The target is the Ras GTPase-activating-like protein IQGAP1.

Target sequence: MCCLFELLGLAAVTRINAAIRMGNSEKTMAEMMNPEAQLPEVYAFAADLYQKELATLQQQSHDGNLTHLELSVAVEMFSSVALINRALDSGDVSTVWKQ

Starting nanobody, numbered sequentially along the chain: QVQLQESGGGLVQAGGSLRLSCVASGRTSGISVMVWFRQAPGKERKFVAAISRLMTWYAESVKGRFTISRDNAKNTVHLQMNSLKPEDTAVYYCHSLDGSTKEQYWGKGTQVTVSS

In silico complex, binder last:
Amino acid sequence: MCCLFELLGLAAVTRINAAIRMGNSEKTMAEMMNPEAQLPEVYAFAADLYQKELATLQQQSHDGNLTHLELSVAVEMFSSVALINRALDSGDVSTVWKQ
Amino acid sequence: QVQLQESGGGLVQAGGSLRLSCVASGRTSGISVMVWFRQAPGKERKFVAAISRLMTWYAESVKGRFTISRDNAKNTVHLQMNSLKPEDTAVYYCHSLDGSTKEQYWGKGTQVTVSS
Repeated sequence: MCCLFELLGLAAVTRINAAIRMGNSEKTMAEMMNPEAQLPEVYAFAADLYQKELATLQQQSHDGNLTHLELSVAVEMFSSVALINRALDSGDVSTVWKQ
Repeated sequence: QVQLQESGGGLVQAGGSLRLSCVASGRTSGISVMVWFRQAPGKERKFVAAISRLMTWYAESVKGRFTISRDNAKNTVHLQMNSLKPEDTAVYYCHSLDGSTKEQYWGKGTQVTVSS
């Protein structure tokens, strides 16, 4: 069933793609943090990482747009690594060395 | 909980190849991202490559030389390392993220040594 949440998510994806094209990491973060985007957790400290890597993925896309699925998968991957890198940089390895 | 075990490390001459494996066991159904990190002597642990169900992602220093792949039937991730250089010498660690619980797991690492 097509529903309001799906339409809001598509509109959010459009705004995210536009923000990535603008190259403004803060704008991209704001659009990705919008609950309508329905993305995995996004971390403000990694704003530059998201902008850089999402722009690369967008440039490689055939029509210049990332789908919601592509954004979701990418954000989960980038966030996972960003959290690990932050833990390693701070010397707090409890979240990195679990088991 | 999940246990990760790396294998396939060893000593190889520059220009050679190695294939690393990381086998996940335990409650693996929630694992969404598998990552390789490496730690060179005296250096911090650094990202090498990641794989999810849809995408791969590589550190710039390994693009074109390393290939990450996943065998979901065996809960195994591979890292094919070609055109190896002395600077690739490191302990290689496998990492997994459970997408639903957000729990993170590390393997014990496997040593890769590339001689000149």

Every structure and effect on binding here comes from computational prediction, not measurement.

## Round 1

The binder takes S to N at position 32, L to I at position 54 and M to S at position 55, and predicted affinity is far lower. Originally, S32 hydrogen-bonds to target E76, while L54 and M55 cover the target helix between L69 and M77. The variant cannot be placed reliably, so lost hydrophobic cover is only a possible cause.

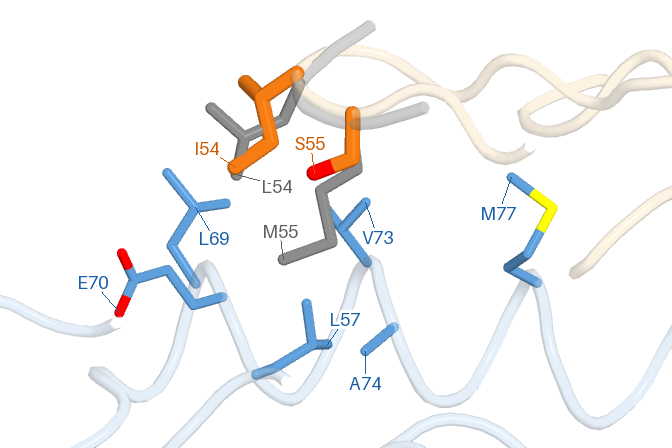
M to S at position 55 and L to I at position 54, with old side chains gray, new ones orange and target residues such as V73 and M77 blue. Dashes in these pictures mark polar contacts in a single prediction; only those that persist from model to model count as bonds in the text.

## Round 2

With S to R at position 52 and L to H at position 54, the modelled interface improves, making this the incumbent. Where serine only grazed target V73 and M77, R52 lies against both and forms a salt bridge with target E76. H54 gives up the leucine's contacts, so the arginine is the likelier contributor, though the edits are not separated.

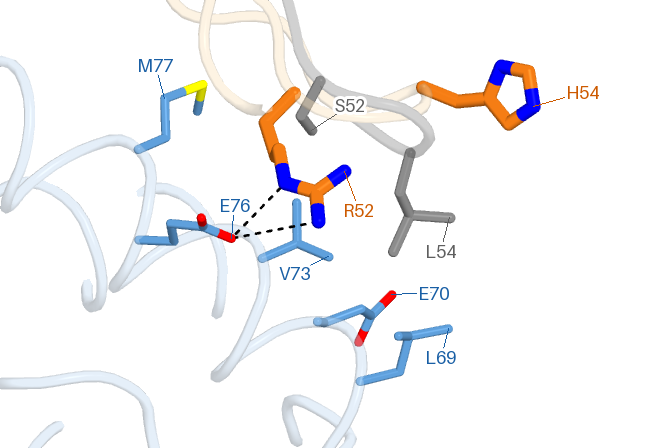
S to R at position 52 and L to H at position 54, near target V73, E76 and M77.

## Round 3

Combining S to R at position 32, R to G at position 53 and W to P at position 57 is expected to hurt badly. The incumbent's W57 covers target L49, M77, F78 and V81 and hydrogen-bonds to target E53. No dependable pose emerges, but proline could supply neither that broad surface nor the donor.

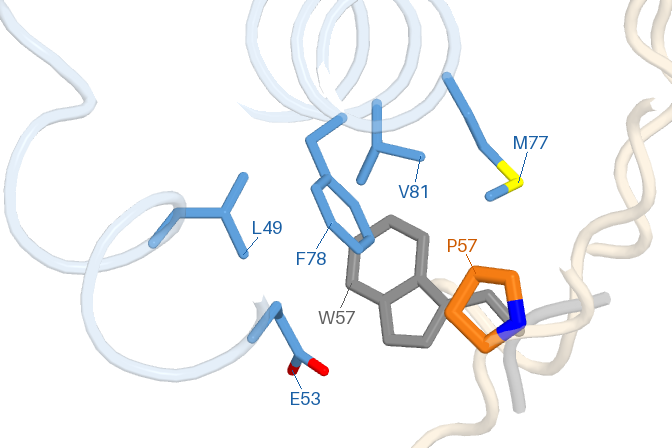
W to P at position 57, beside target L49, E53 and F78.

## Round 4

The edits are R to W at position 52, G to H at position 99 and E to D at position 103; the modelled interface deteriorates sharply. The binder shifts, with W52 against target L69 and V73. Target E76 gains a hydrogen bond from H99 but loses its bonds to binder R52 and S32, apparently a poor exchange.

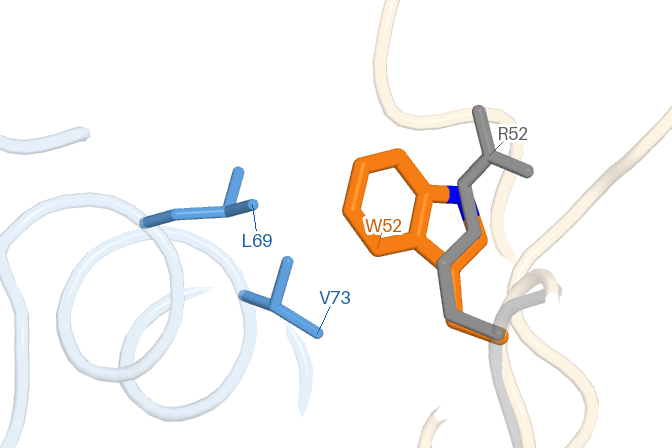
R to W at position 52 near target L69 and V73, with the old binder laid onto the new pose.

## Round 5

After W to T at position 57, L to F at position 97 and T to S at position 101, predicted affinity is much lower. T57 still hydrogen-bonds to target E53 but no longer reaches target L49 or V81. The other edited residues hardly engage, which suggests that the hydrogen bond cannot stand in for the ring's packing.

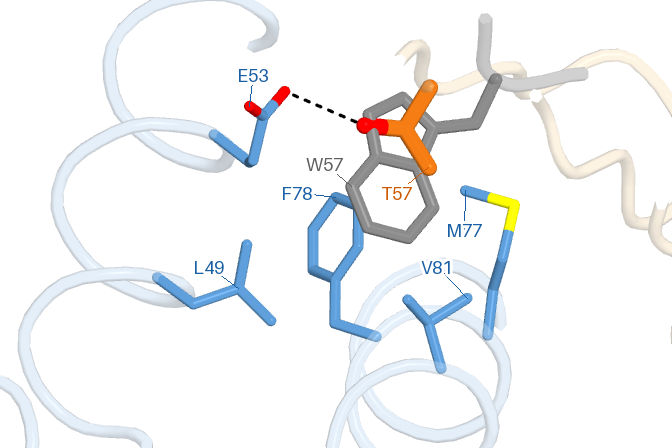
W to T at position 57, with target L49, E53 and V81.

## Round 6

R to Q at position 52, E to K at position 103 and Y to W at position 105 are expected to reduce affinity greatly. The variant's pose is uncertain. Of the replaced residues only R52 has substantial contacts, and neutral glutamine cannot reproduce its salt bridge to target E76.

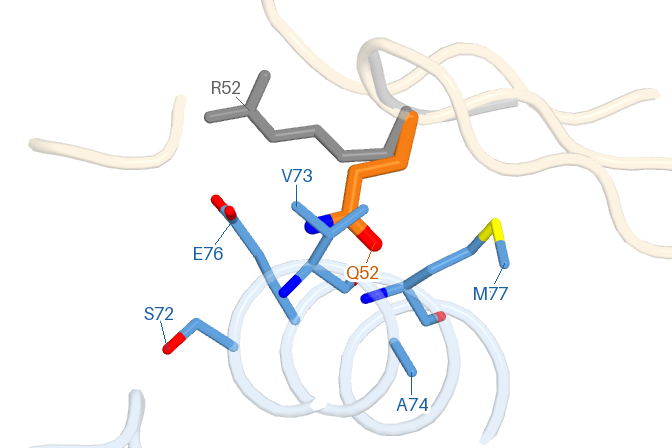
R to Q at position 52 near target V73, E76 and M77, with the variant laid onto the incumbent's pose.

## Round 7

This round brings V to I at position 33, I to V at position 51 and E to H at position 103, and predicted affinity is far lower. Binder V33 sits against target E76, M77 and S80, where extra bulk might crowd the helix. Without a trustworthy pose, the size of the loss remains unexplained.

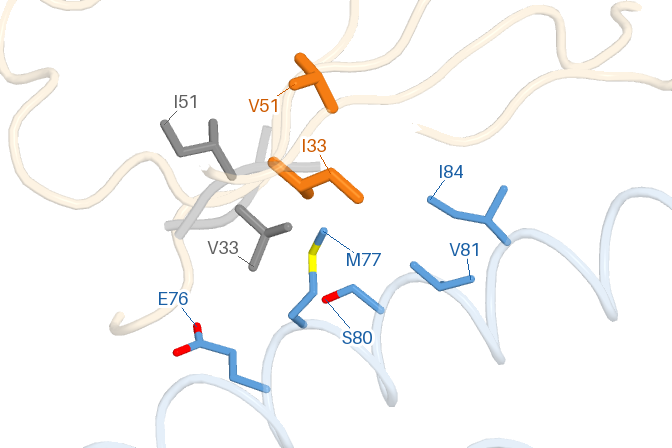
V to I at position 33 and I to V at position 51, near target E76, M77 and S80.

## Round 8

Pairing V to I at position 35 with M to L at position 55 is expected to hurt. Either residue at position 35 meets target V81. L55 keeps most of methionine's contacts but loses target E70, perhaps because the branched chain has less reach.

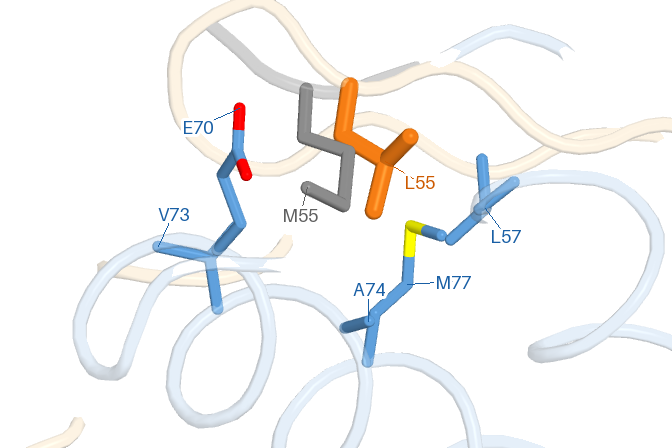
M to L at position 55, among target L57, E70, V73 and M77.

## Round 9

With S to Y at position 32, W to M at position 57 and E to Y at position 103, the modelled interface deteriorates severely. M57 meets the same target residues as tryptophan but lacks the hydrogen bond to target E53, and Y32 loses the one to target E76. Hydrophobic contact alone seems insufficient here.

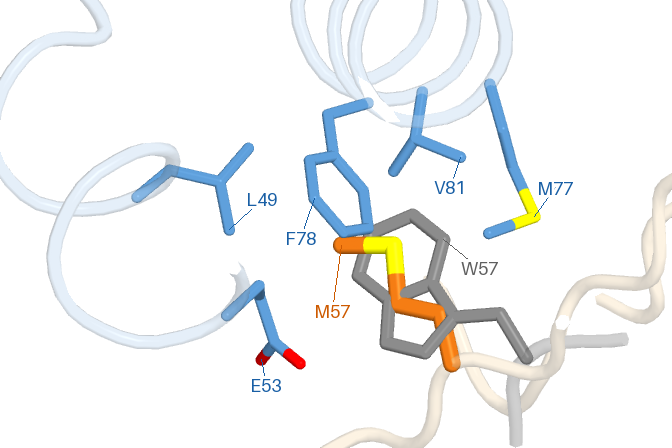
W to M at position 57, beside target E53, M77 and F78.

## Round 10

R to L at position 52, R to N at position 53 and M to F at position 55 leave predicted affinity much lower. No reliable placement is found. Leucine cannot pair with target E76 as R52 does, and a rigid ring may fit poorly where M55 lies between target L57 and A74.

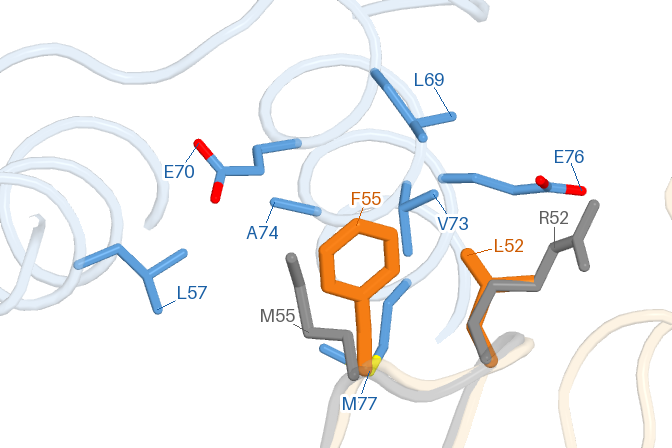
M to F at position 55 and R to L at position 52 near target L57, A74 and E76, with the variant laid onto the incumbent's pose.

## Round 11

Together, R to I at position 52, M to N at position 55 and G to Y at position 99 are expected to reduce affinity. The binder adopts a different pose, with N55 hydrogen-bonded to target E70. That bond probably fails to repay the loss of methionine's packing and the salt bridge to target E76.

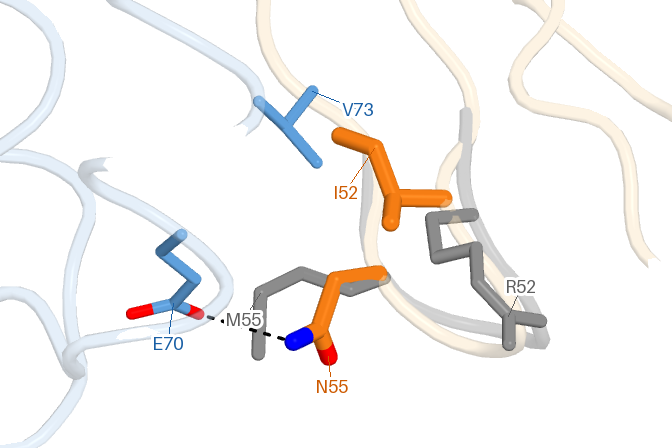
M to N at position 55 and R to I at position 52 near target E70 and V73, with the old binder laid onto the new pose.

## Round 12

S to R at position 32, G to R at position 99 and Q to H at position 104 are expected to enhance affinity, and all enter the incumbent. R32 replaces serine's hydrogen bond to target E76 with a salt bridge, H104 settles against target I84, and R99 only brushes the helix. Both charge pairing and added packing may contribute. Round 3 also contained R32, so its loss more likely reflects the accompanying edits.

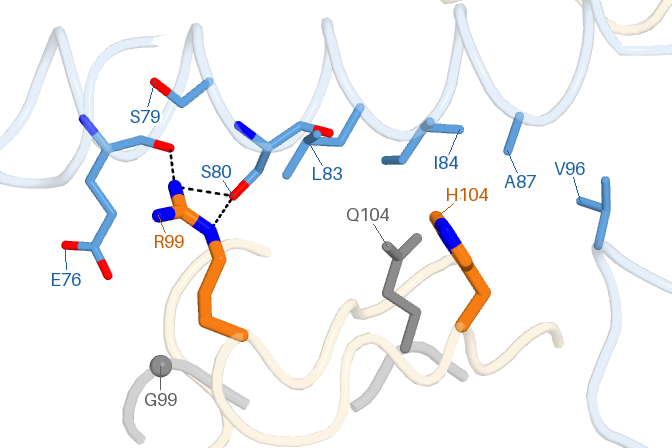
Q to H at position 104 and G to R at position 99, along target E76, S80 and I84.

## Round 13

The binder receives M to L at position 55, W to P at position 57 and L to R at position 97, which are expected to hurt greatly. There is no credible pose to inspect. Removing W57 from the patch around target F78 is the leading suspect, as every variant lacking it has fared badly.

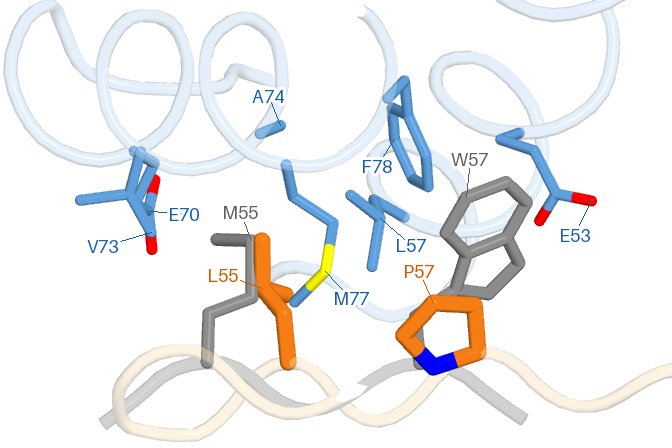
M to L at position 55 and W to P at position 57, near target E53, M77 and F78.

## Round 14

Following A to Y at position 50, R to M at position 52 and R to Q at position 99, the modelled interface deteriorates markedly. M52 retains target V73 but loses target E76 and M77, and binder V33 also comes away from those two. Y50 still meets target M77, where its bulk may hold neighbouring binder residues off the helix.

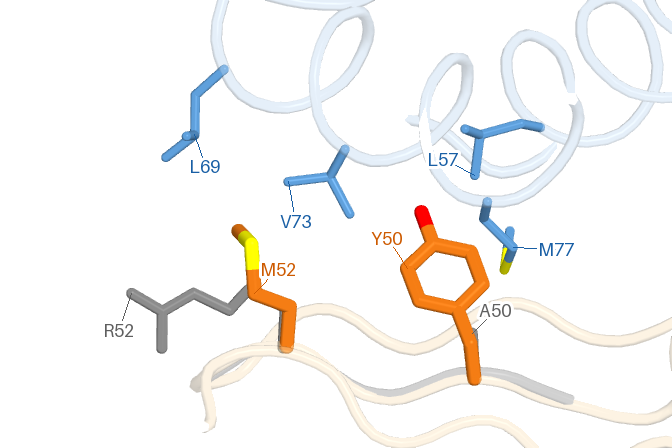
R to M at position 52 and A to Y at position 50 near target V73 and M77, with the old binder laid onto the new pose.

## Round 15

For R to H at position 32, H to L at position 95 and H to P at position 104, predicted affinity is far lower. H32 loses the salt bridge to target E76. Binder positions 95, 104 and 106 all loosen from target I84, although P104 meets target W97. Weakening both regions plausibly explains the drop.

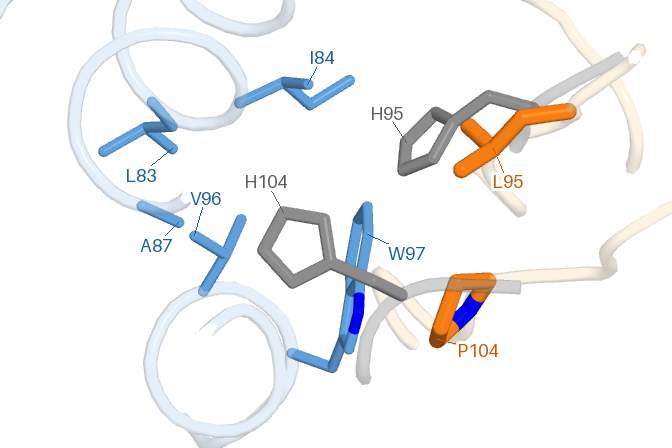
H to P at position 104 and H to L at position 95, around target I84, V96 and W97.

## Round 16

A to M at position 50 with R to Y at position 99 is expected to reduce affinity steeply. In the incumbent, A50 rests on target M77 while R99 makes only glancing contact. The variant has no settled pose, but crowding at position 50 would agree with round 14.

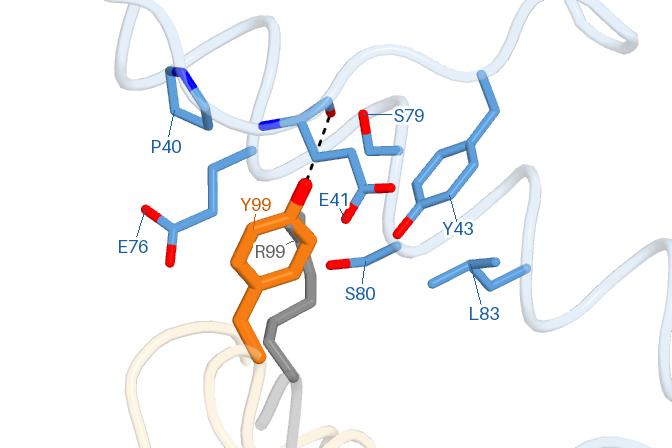
R to Y at position 99, with target Y43, E76 and S80.

## Round 17

With V to I at position 35, R to G at position 52 and L to R at position 97, predicted affinity is higher, and the variant becomes the incumbent. R97 trades leucine's contact with target L83 for a hydrogen bond to target Y43, while I35 stays on target V81. G52 surrenders a salt bridge, but R32 still pairs with target E76 and now also engages target S72 and V73, which may make R52 dispensable. I35 and R97 each appeared in a losing variant, so context seems to matter.

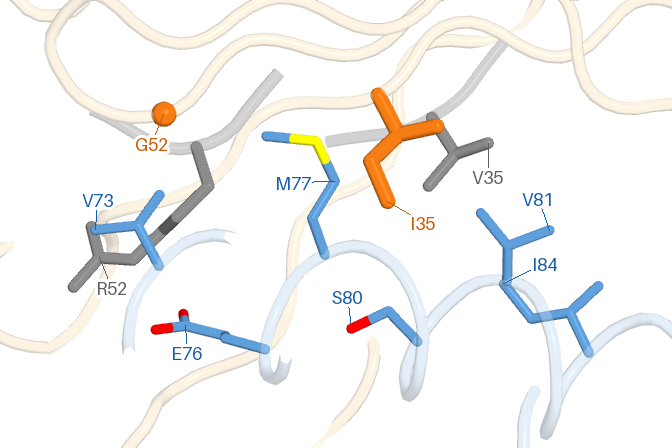
R to G at position 52 and V to I at position 35, along target V73, E76, M77 and V81.

## Round 18

R to I at position 53 and R to Y at position 99 leave predicted affinity essentially unchanged, so the incumbent stays. I53 adds target E70 and V73 to the existing contact with target L69, and binder H54 gains a hydrogen bond to target E70. Y99 lies against target E76 as arginine did, while R32 packs less closely there. The gains and losses may cancel.

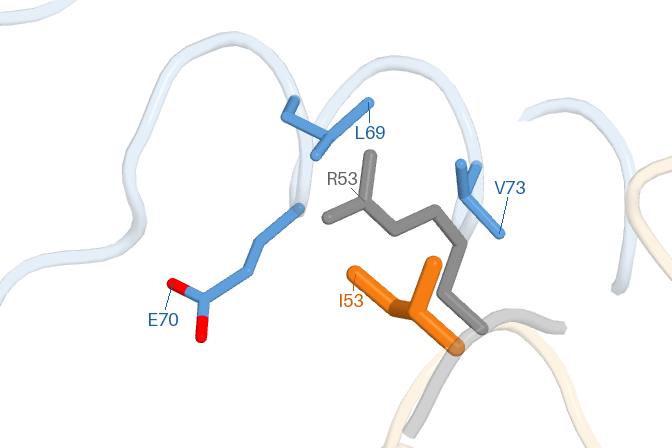
R to I at position 53, beside target L69, E70 and V73.

## What the predictions favor

The best design comes from round 17, with predicted affinity far higher than the starting nanobody's. It carries H54 from round 2, R32, R99 and H104 from round 12, and I35, G52 and R97 from round 17.

Final sequence: QVQLQESGGGLVQAGGSLRLSCVASGRTSGIRVMIWFRQAPGKERKFVAAIGRHMTWYAESVKGRFTISRDNAKNTVHLQMNSLKPEDTAVYYCHSRDRSTKEHYWGKGTQVTVSS

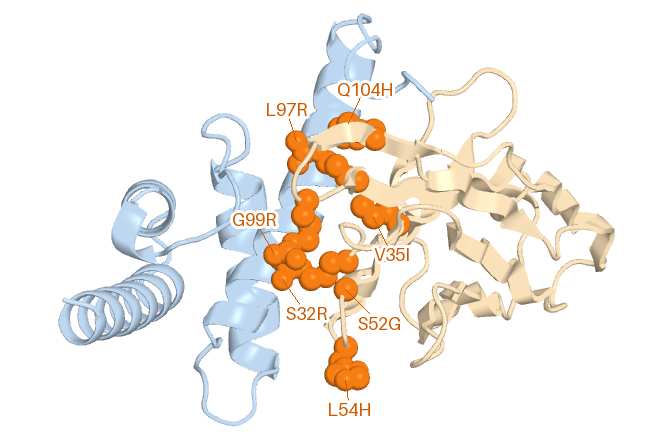
The final complex, with the target pale blue, the binder pale orange and side chains that differ from the start as orange spheres.

Because edits always come in groups, preferences at single positions are inferences. The predictions favor hydrophobic cover along the target helix bearing V73, M77, V81 and I84. On the binder, this means tryptophan at position 57, combining a broad ring with a hydrogen bond to target E53, flexible methionine at 55, and small side chains at 33 and 50. Binder I35, F37 and F47 cover target V81, while F37, H95 and W106 meet target I84.

They also favor a positive partner for target E76. Every improvement has an arginine salt bridge to it from binder position 32, 52 or both. At the edge of the final interface, binder R97 and K102 add polar links to target Y43 and E41, respectively.

The changes to avoid are replacing binder W57 or M55, enlarging V33 or A50, uncovering target I84, and leaving target E76 without an arginine. Extra contacts near target E70 do not necessarily raise predicted affinity.